# Reshaping a helical minibinder against a C-type lectin domain-containing protein

The starting design was an 82-residue minibinder with three helices, modelled against a C-type lectin domain-containing protein from Pteriomorphia.

Target sequence: MRFVLFFTSCLLTFKCAFTEHCSSPYRRIGNGCFIIINDTVSGDAAFAKCLHRGDYLATFETLNEAMLMKYELLKMKTGVHYYIGGRNINRYTPGGDWRWIKQNGDMVKMTYFAFDKGEPNGSLSAPQDCMFFYAARKYSFHSVWCDHGGLVGGYICQRHV

Starting design: MSEEEEFQKKLQELMERLYNIVKEELEKFGKEKGVEVSDELIEKIAEKVLMDVVEENEELNPSDEELKELVQERLRELLENF

The binder lay mainly along the helical stretch from target Leu63 to Lys75. Binder Phe29, Leu41, Leu78, Leu79 and Phe82 gathered around target Met67, while binder Lys48 rested on target Leu68 and Tyr71. Salt bridges to target Lys15, Glu72, Lys75 and Lys138 supplemented this nonpolar patch.

All structures and outcomes here were computed, not measured in an assay.

## Trial 1: p.Lys48Val and p.Leu78Ile

Next to the starting design, this variant was predicted to bind far worse. Lys48 had paired with target Glu72, and Leu78 had nestled against target Met67, Lys70 and Tyr71. Losing a charge or placing β-branched side chains in helices may have hurt, but the variant could not be placed reliably, so its contacts were unknown. Neither replacement was kept.

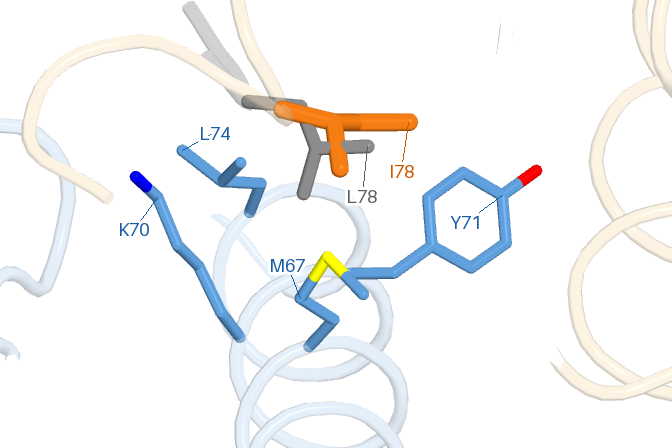
The p.Leu78Ile site, with the old side chain gray, the new one orange, and target Met67, Lys70, Tyr71 and Leu74 blue. Only one of the repeated predictions is pictured each time, with dashes for its possible hydrogen bonds; the text goes by what most predictions agree on, which may be fewer bonds.

## Trial 2: p.Val37Leu and p.Glu77Asp

In the prediction, these replacements made the binder stickier toward the target. Loop residue Val37 had lacked a steady partner, whereas the longer leucine reached target Asn64 and Met67. In helix 3, Asp77 retained glutamate's contact with target Leu74 and salt bridge to target Lys138, and added a backbone hydrogen bond to target Lys70. The binder also shifted, so the gain may have reflected a better overall fit. Both replacements were carried forward.

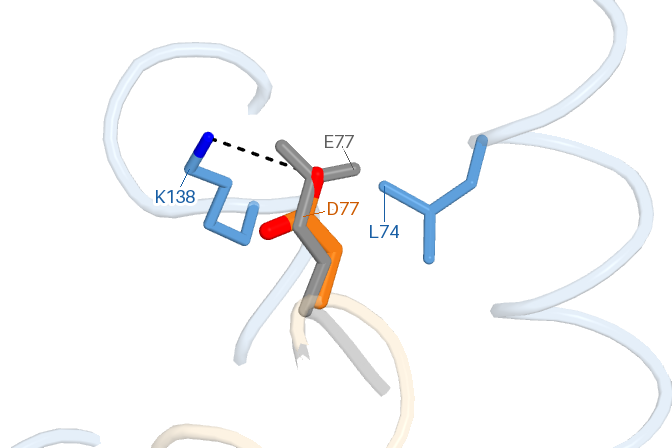
The p.Glu77Asp site with target Leu74 and Lys138.

## Trial 3: p.Val35Trp and p.Phe82Trp

Predicted binding deteriorated sharply after these replacements. Loop residue Trp35 kept valine's contact with target Leu63 and added target Met67, while terminal Trp82 added target Ala66 to phenylalanine's partners. However, binder Phe29, Lys33 and Leu37 lost contacts in the same region, suggesting that the bulky rings crowded their neighbours. Both were discarded.

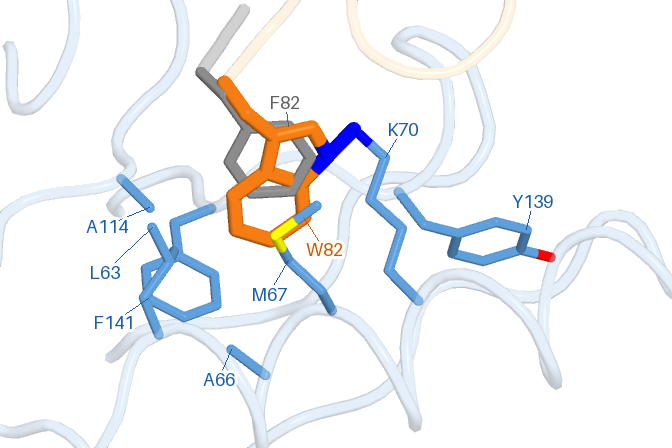
The p.Phe82Trp site among target residues including Leu63, Ala66, Met67, Lys70 and Ala114.

## Trial 4: p.Gln12Ser and p.Leu41Val

The computed effect of this pair was unfavorable for binding. In helix 1, Gln12 had only grazed the target, and serine met target Arg2. In helix 2, Val41 kept leucine's contacts with target Met67 and Leu68 and added target Asn64. Yet the binder moved, separating its Phe29 from target Met67 and its Lys33 from target Leu63, which perhaps outweighed the gains. Neither was kept.

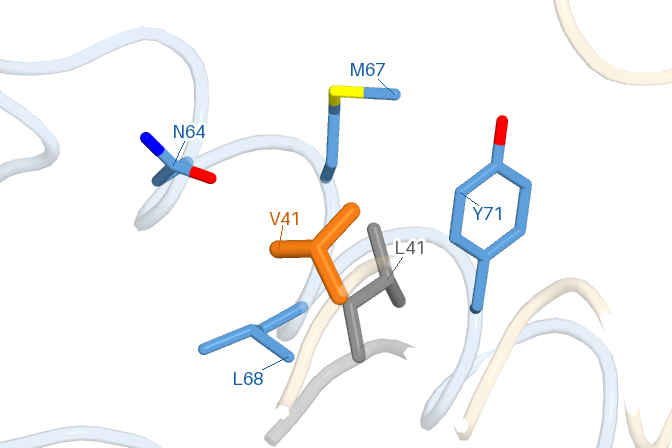
The p.Leu41Val site with target Asn64, Met67, Leu68 and Tyr71.

## Trial 5: p.Ile45Val and p.Asn81Gly

In predicted binding, this pair made the binder superior to the best design so far. Val45 in helix 2 leaned on target Tyr71, as isoleucine had. In the tail, Asn81 had contacted target Asp116, which glycine merely brushed. The contacts did not explain the gain, although glycine's flexibility may have let the tail settle more easily. Both were carried forward.

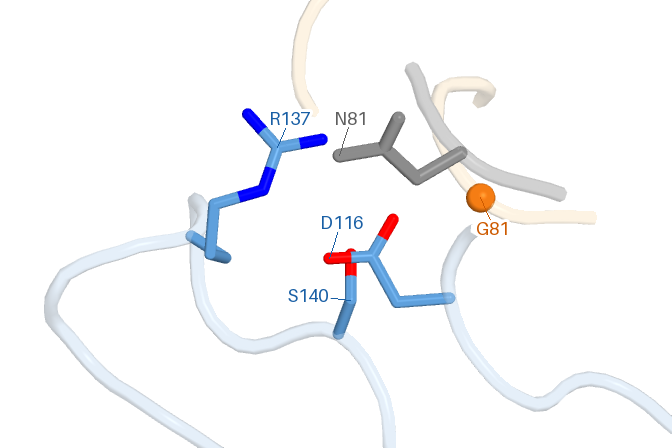
The p.Asn81Gly site with target Asp116, Arg137 and Ser140.

## Trial 6: p.Val45Ile and p.Asp77Glu

These reversions were expected to weaken the complex greatly. Ile45 now scarcely reached target Tyr71, and Glu77 kept the salt bridge to target Lys138 but no longer packed against it or target Leu74. With charge unchanged, the shorter side chains seemed to fit better, though their contributions could not be separated. Val45 and Asp77 stayed.

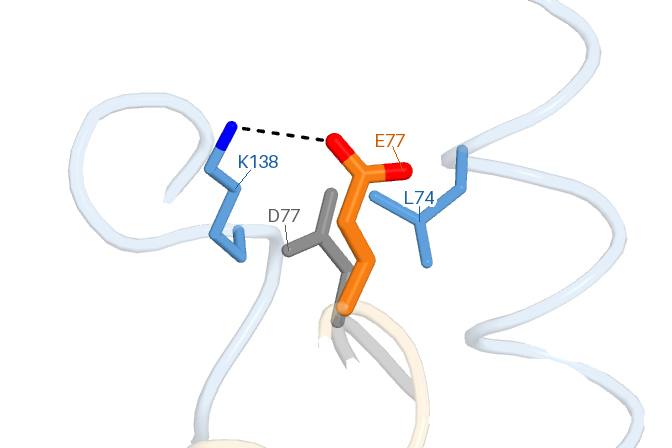
The p.Asp77Glu site with target Leu74 and Lys138.

## Trial 7: p.Glu58Leu and p.Glu59Asp

Next to the best design so far, this variant was predicted to bind better. Neither loop position engaged the target consistently before or after, so the contacts offered no explanation. An effect on loop shape or overall charge was possible. Both were carried forward.

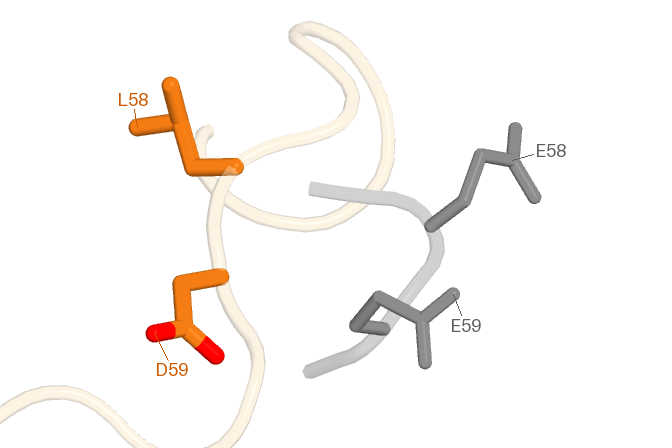
The p.Glu58Leu and p.Glu59Asp sites, with the old binder laid onto the new pose and no target residue near enough to draw.

## Trial 8: p.Leu78Lys and p.Leu79Lys

As modelled, these replacements rendered the binder far less sticky. Leu78 had sat against target Met67, Lys70 and Tyr71, with Leu79 just grazing target Met67. Neither lysine held a steady contact, and the binder adopted a different pose. Positive charges probably suited this nonpolar patch poorly, especially beside target Lys70. Both leucines stayed.

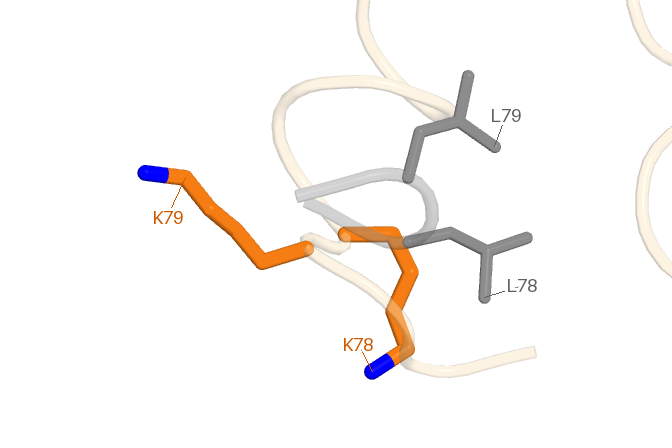
The p.Leu78Lys and p.Leu79Lys sites, with the old binder laid onto the new pose and no target residue near enough to draw.

## Trial 9: p.Tyr19Ile and p.Leu79Ile

Computed binding deteriorated greatly with this pair. Position 19 in helix 1 had no regular target partner in either form, and position 79 traded a faint touch on target Met67 for one on target Lys70. These small differences hardly explained the loss, which may have arisen from packing within the binder. Both were discarded.

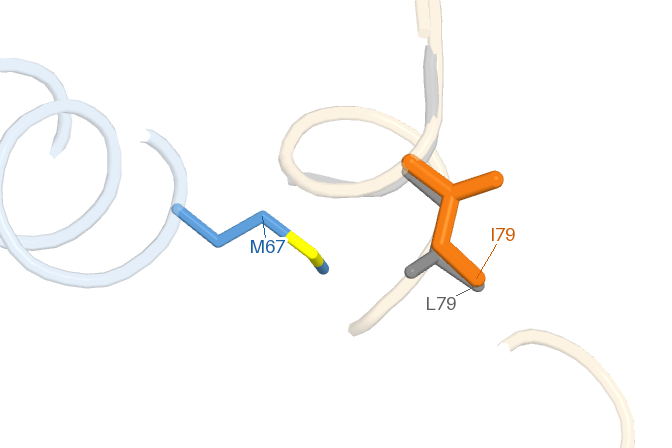
The p.Leu79Ile site with target Met67.

## Trial 10: p.Leu78Met and p.Leu79Met

The predicted effect was strongly unfavorable for binding. Met78 retained target Met67 and Tyr71 and the backbone hydrogen bond to target Lys70, but lost leucine's packing against that lysine, which Met79 only brushed. Binder Val45, Lys48 and Asp77 also lost contacts. Nonpolar character alone seemed insufficient here, and leucine's branched shape may have mattered. Neither was kept.

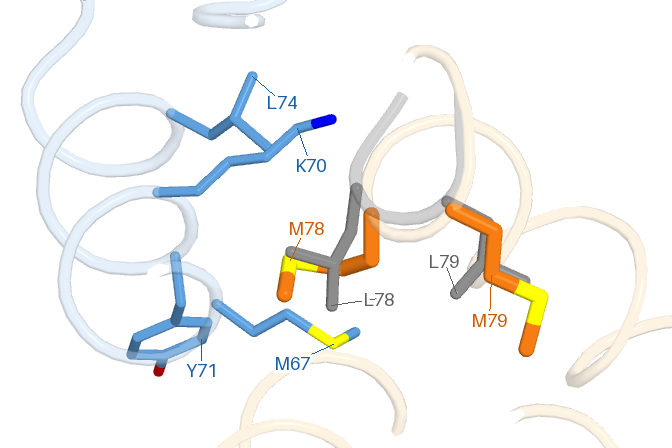
The p.Leu78Met and p.Leu79Met sites with target Met67, Lys70, Tyr71 and Leu74.

## Trial 11: p.Leu41Asn and p.Asp77Glu

In modelled binding, this variant was far inferior to the best design so far. No dependable pose emerged, leaving its contacts unknown. Leu41 had covered target Met67 and Leu68, unlikely partners for a polar amide, and Glu77 may again have fitted poorly, as in trial 6. Both were discarded.

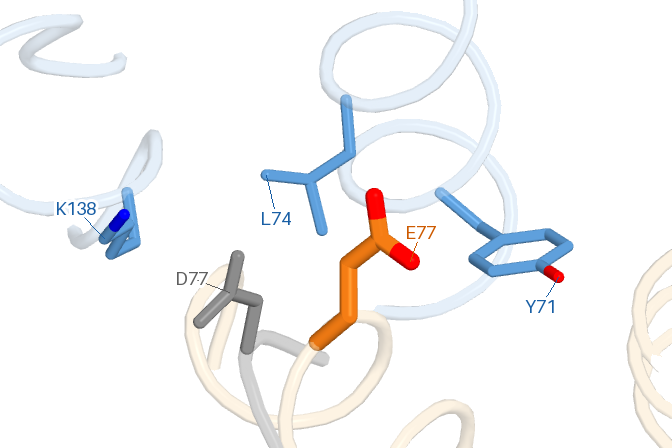
The p.Asp77Glu site with target Tyr71, Leu74 and Lys138, the variant laid onto the earlier design's pose.

## Trial 12: p.Leu37Val and p.Asp39Glu

This pair was expected to weaken the complex substantially. Leu37 had pressed against target Asn64 and Met67, whereas valine only skimmed the former. In helix 2, position 39 lost a marginal contact with target Lys15. Reduced reach at position 37 seemed the likelier cause. Neither was kept.

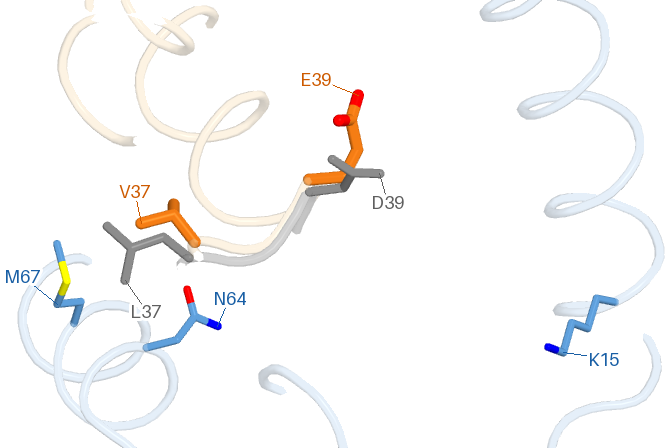
The p.Leu37Val and p.Asp39Glu sites with target Lys15, Asn64 and Met67.

## Trial 13: p.Gln12Trp and p.Lys44Val

Next to the best design so far, this variant was predicted to bind about equally well. Position 12 had no lasting contact either way. In helix 2, Val44 preserved lysine's packing against target Tyr71 but lost its salt bridge to target Glu72, suggesting that the bridge was dispensable. The pair was not adopted.

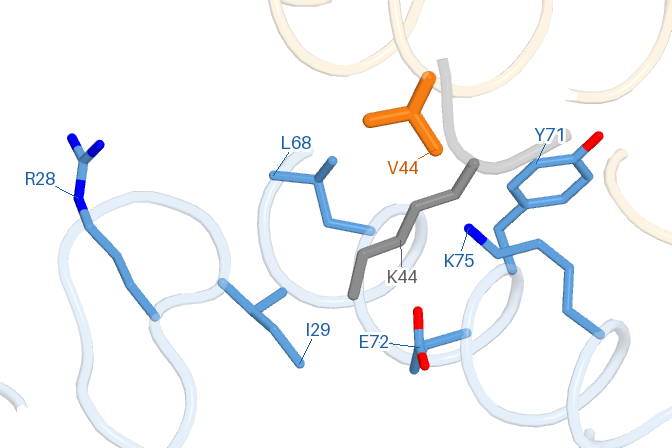
The p.Lys44Val site among target residues including Leu68, Tyr71, Glu72 and Lys75.

## Trial 14: p.Met15Gly and p.Leu37Val

In the prediction, these replacements left the binder far less sticky. Val37 again gave up leucine's packing against target Asn64 and Met67, supporting the reading of trial 12. Position 15 had no steady target partner before or after, although glycine could also have destabilized helix 1. Both were discarded.

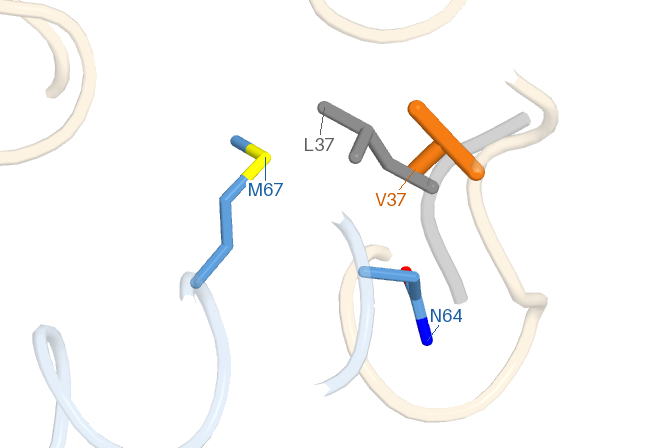
The p.Leu37Val site with target Asn64 and Met67.

## Trial 15: p.Tyr19Phe and p.Lys44Tyr

Predicted binding deteriorated after these replacements. Position 19 remained without a steady contact. Tyr44 lay against target Leu68 and Tyr71 and exchanged the salt bridge to target Glu72 for a hydrogen bond. Despite gains elsewhere, binder Leu37 lost target Asn64, and binder Glu40 lost target Gly30 and Leu68, so the ring may have displaced useful neighbours. Neither was kept.

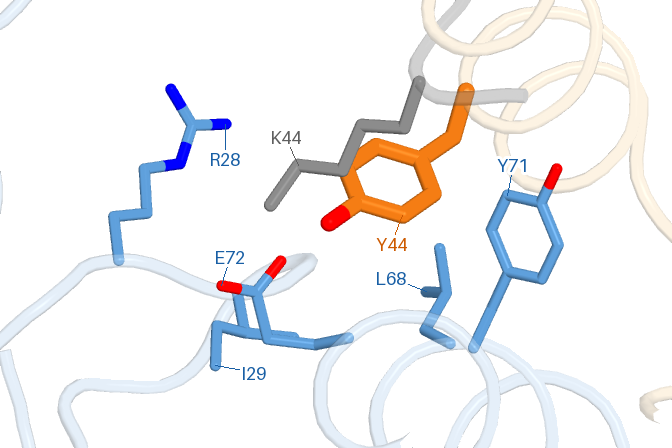
The p.Lys44Tyr site with target Arg28, Ile29, Leu68, Tyr71 and Glu72.

## Trial 16: p.Glu36Gln and p.Lys44Val

The computed effect was roughly neutral for binding. Loop position 36 just brushed target Asn64 in both forms. Although the binder shifted, Val44 again held target Tyr71 while giving up target Glu72, consistent with trial 13. The pair was not adopted.

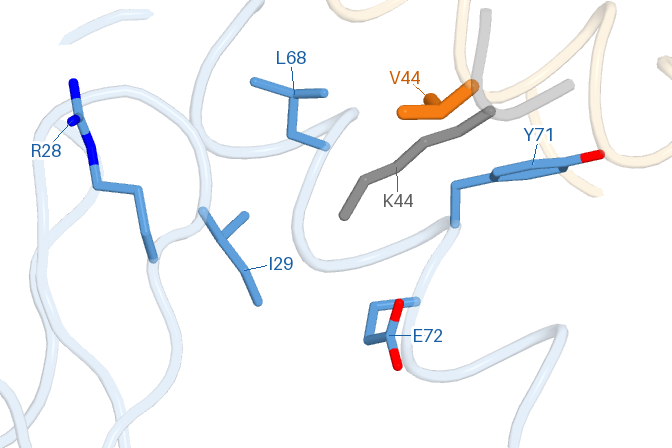
The p.Lys44Val site with target Arg28, Ile29, Leu68, Tyr71 and Glu72.

## The final design

The best design came from trial 7 and was predicted to bind far better than the start, with a confidently modelled interface. It carried p.Val37Leu, p.Ile45Val, p.Glu58Leu, p.Glu59Asp, p.Glu77Asp and p.Asn81Gly.

Final design: MSEEEEFQKKLQELMERLYNIVKEELEKFGKEKGVELSDELIEKVAEKVLMDVVEENLDLNPSDEELKELVQERLRDLLEGF

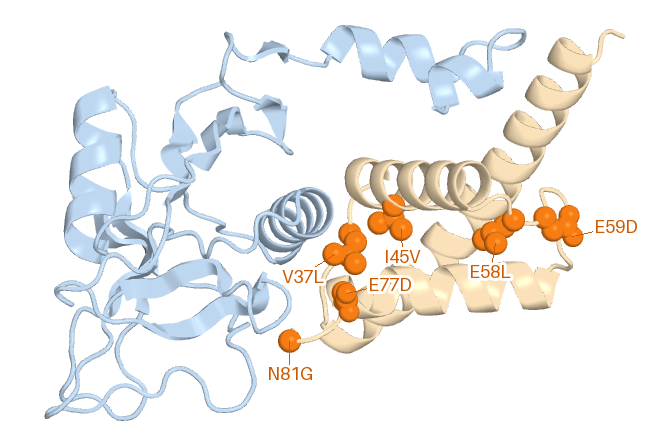
The whole final complex, with the target pale blue, the binder pale orange, and side chains that differ from the start as orange spheres.

## What this target wants from a binder

The predictions favored closely fitted nonpolar cover over target Leu63, Met67, Leu68 and Tyr71. The binder supplied it through leucines at 37, 41 and 78, valines at 35 and 45, and phenylalanines at 29 and 82. Beside this patch, they favored a short acidic side chain at binder position 77, pairing with target Lys138, while binder residues 77, 78 and 80 made backbone hydrogen bonds to target Lys70. Binder position 44 accepted lysine or valine against target Tyr71. Binder Gly81, Leu58 and Asp59 accompanied gains that contacts did not explain.

Because replacements came in pairs, each single-position preference remained an inference. On that basis, the predictions favored avoiding shorter side chains at binder positions 37 and 41, a polar one at 41, longer ones at 45 and 77, tryptophan at 35 and 82, tyrosine at 44, and isoleucine, methionine or lysine in place of the leucines at 78 and 79.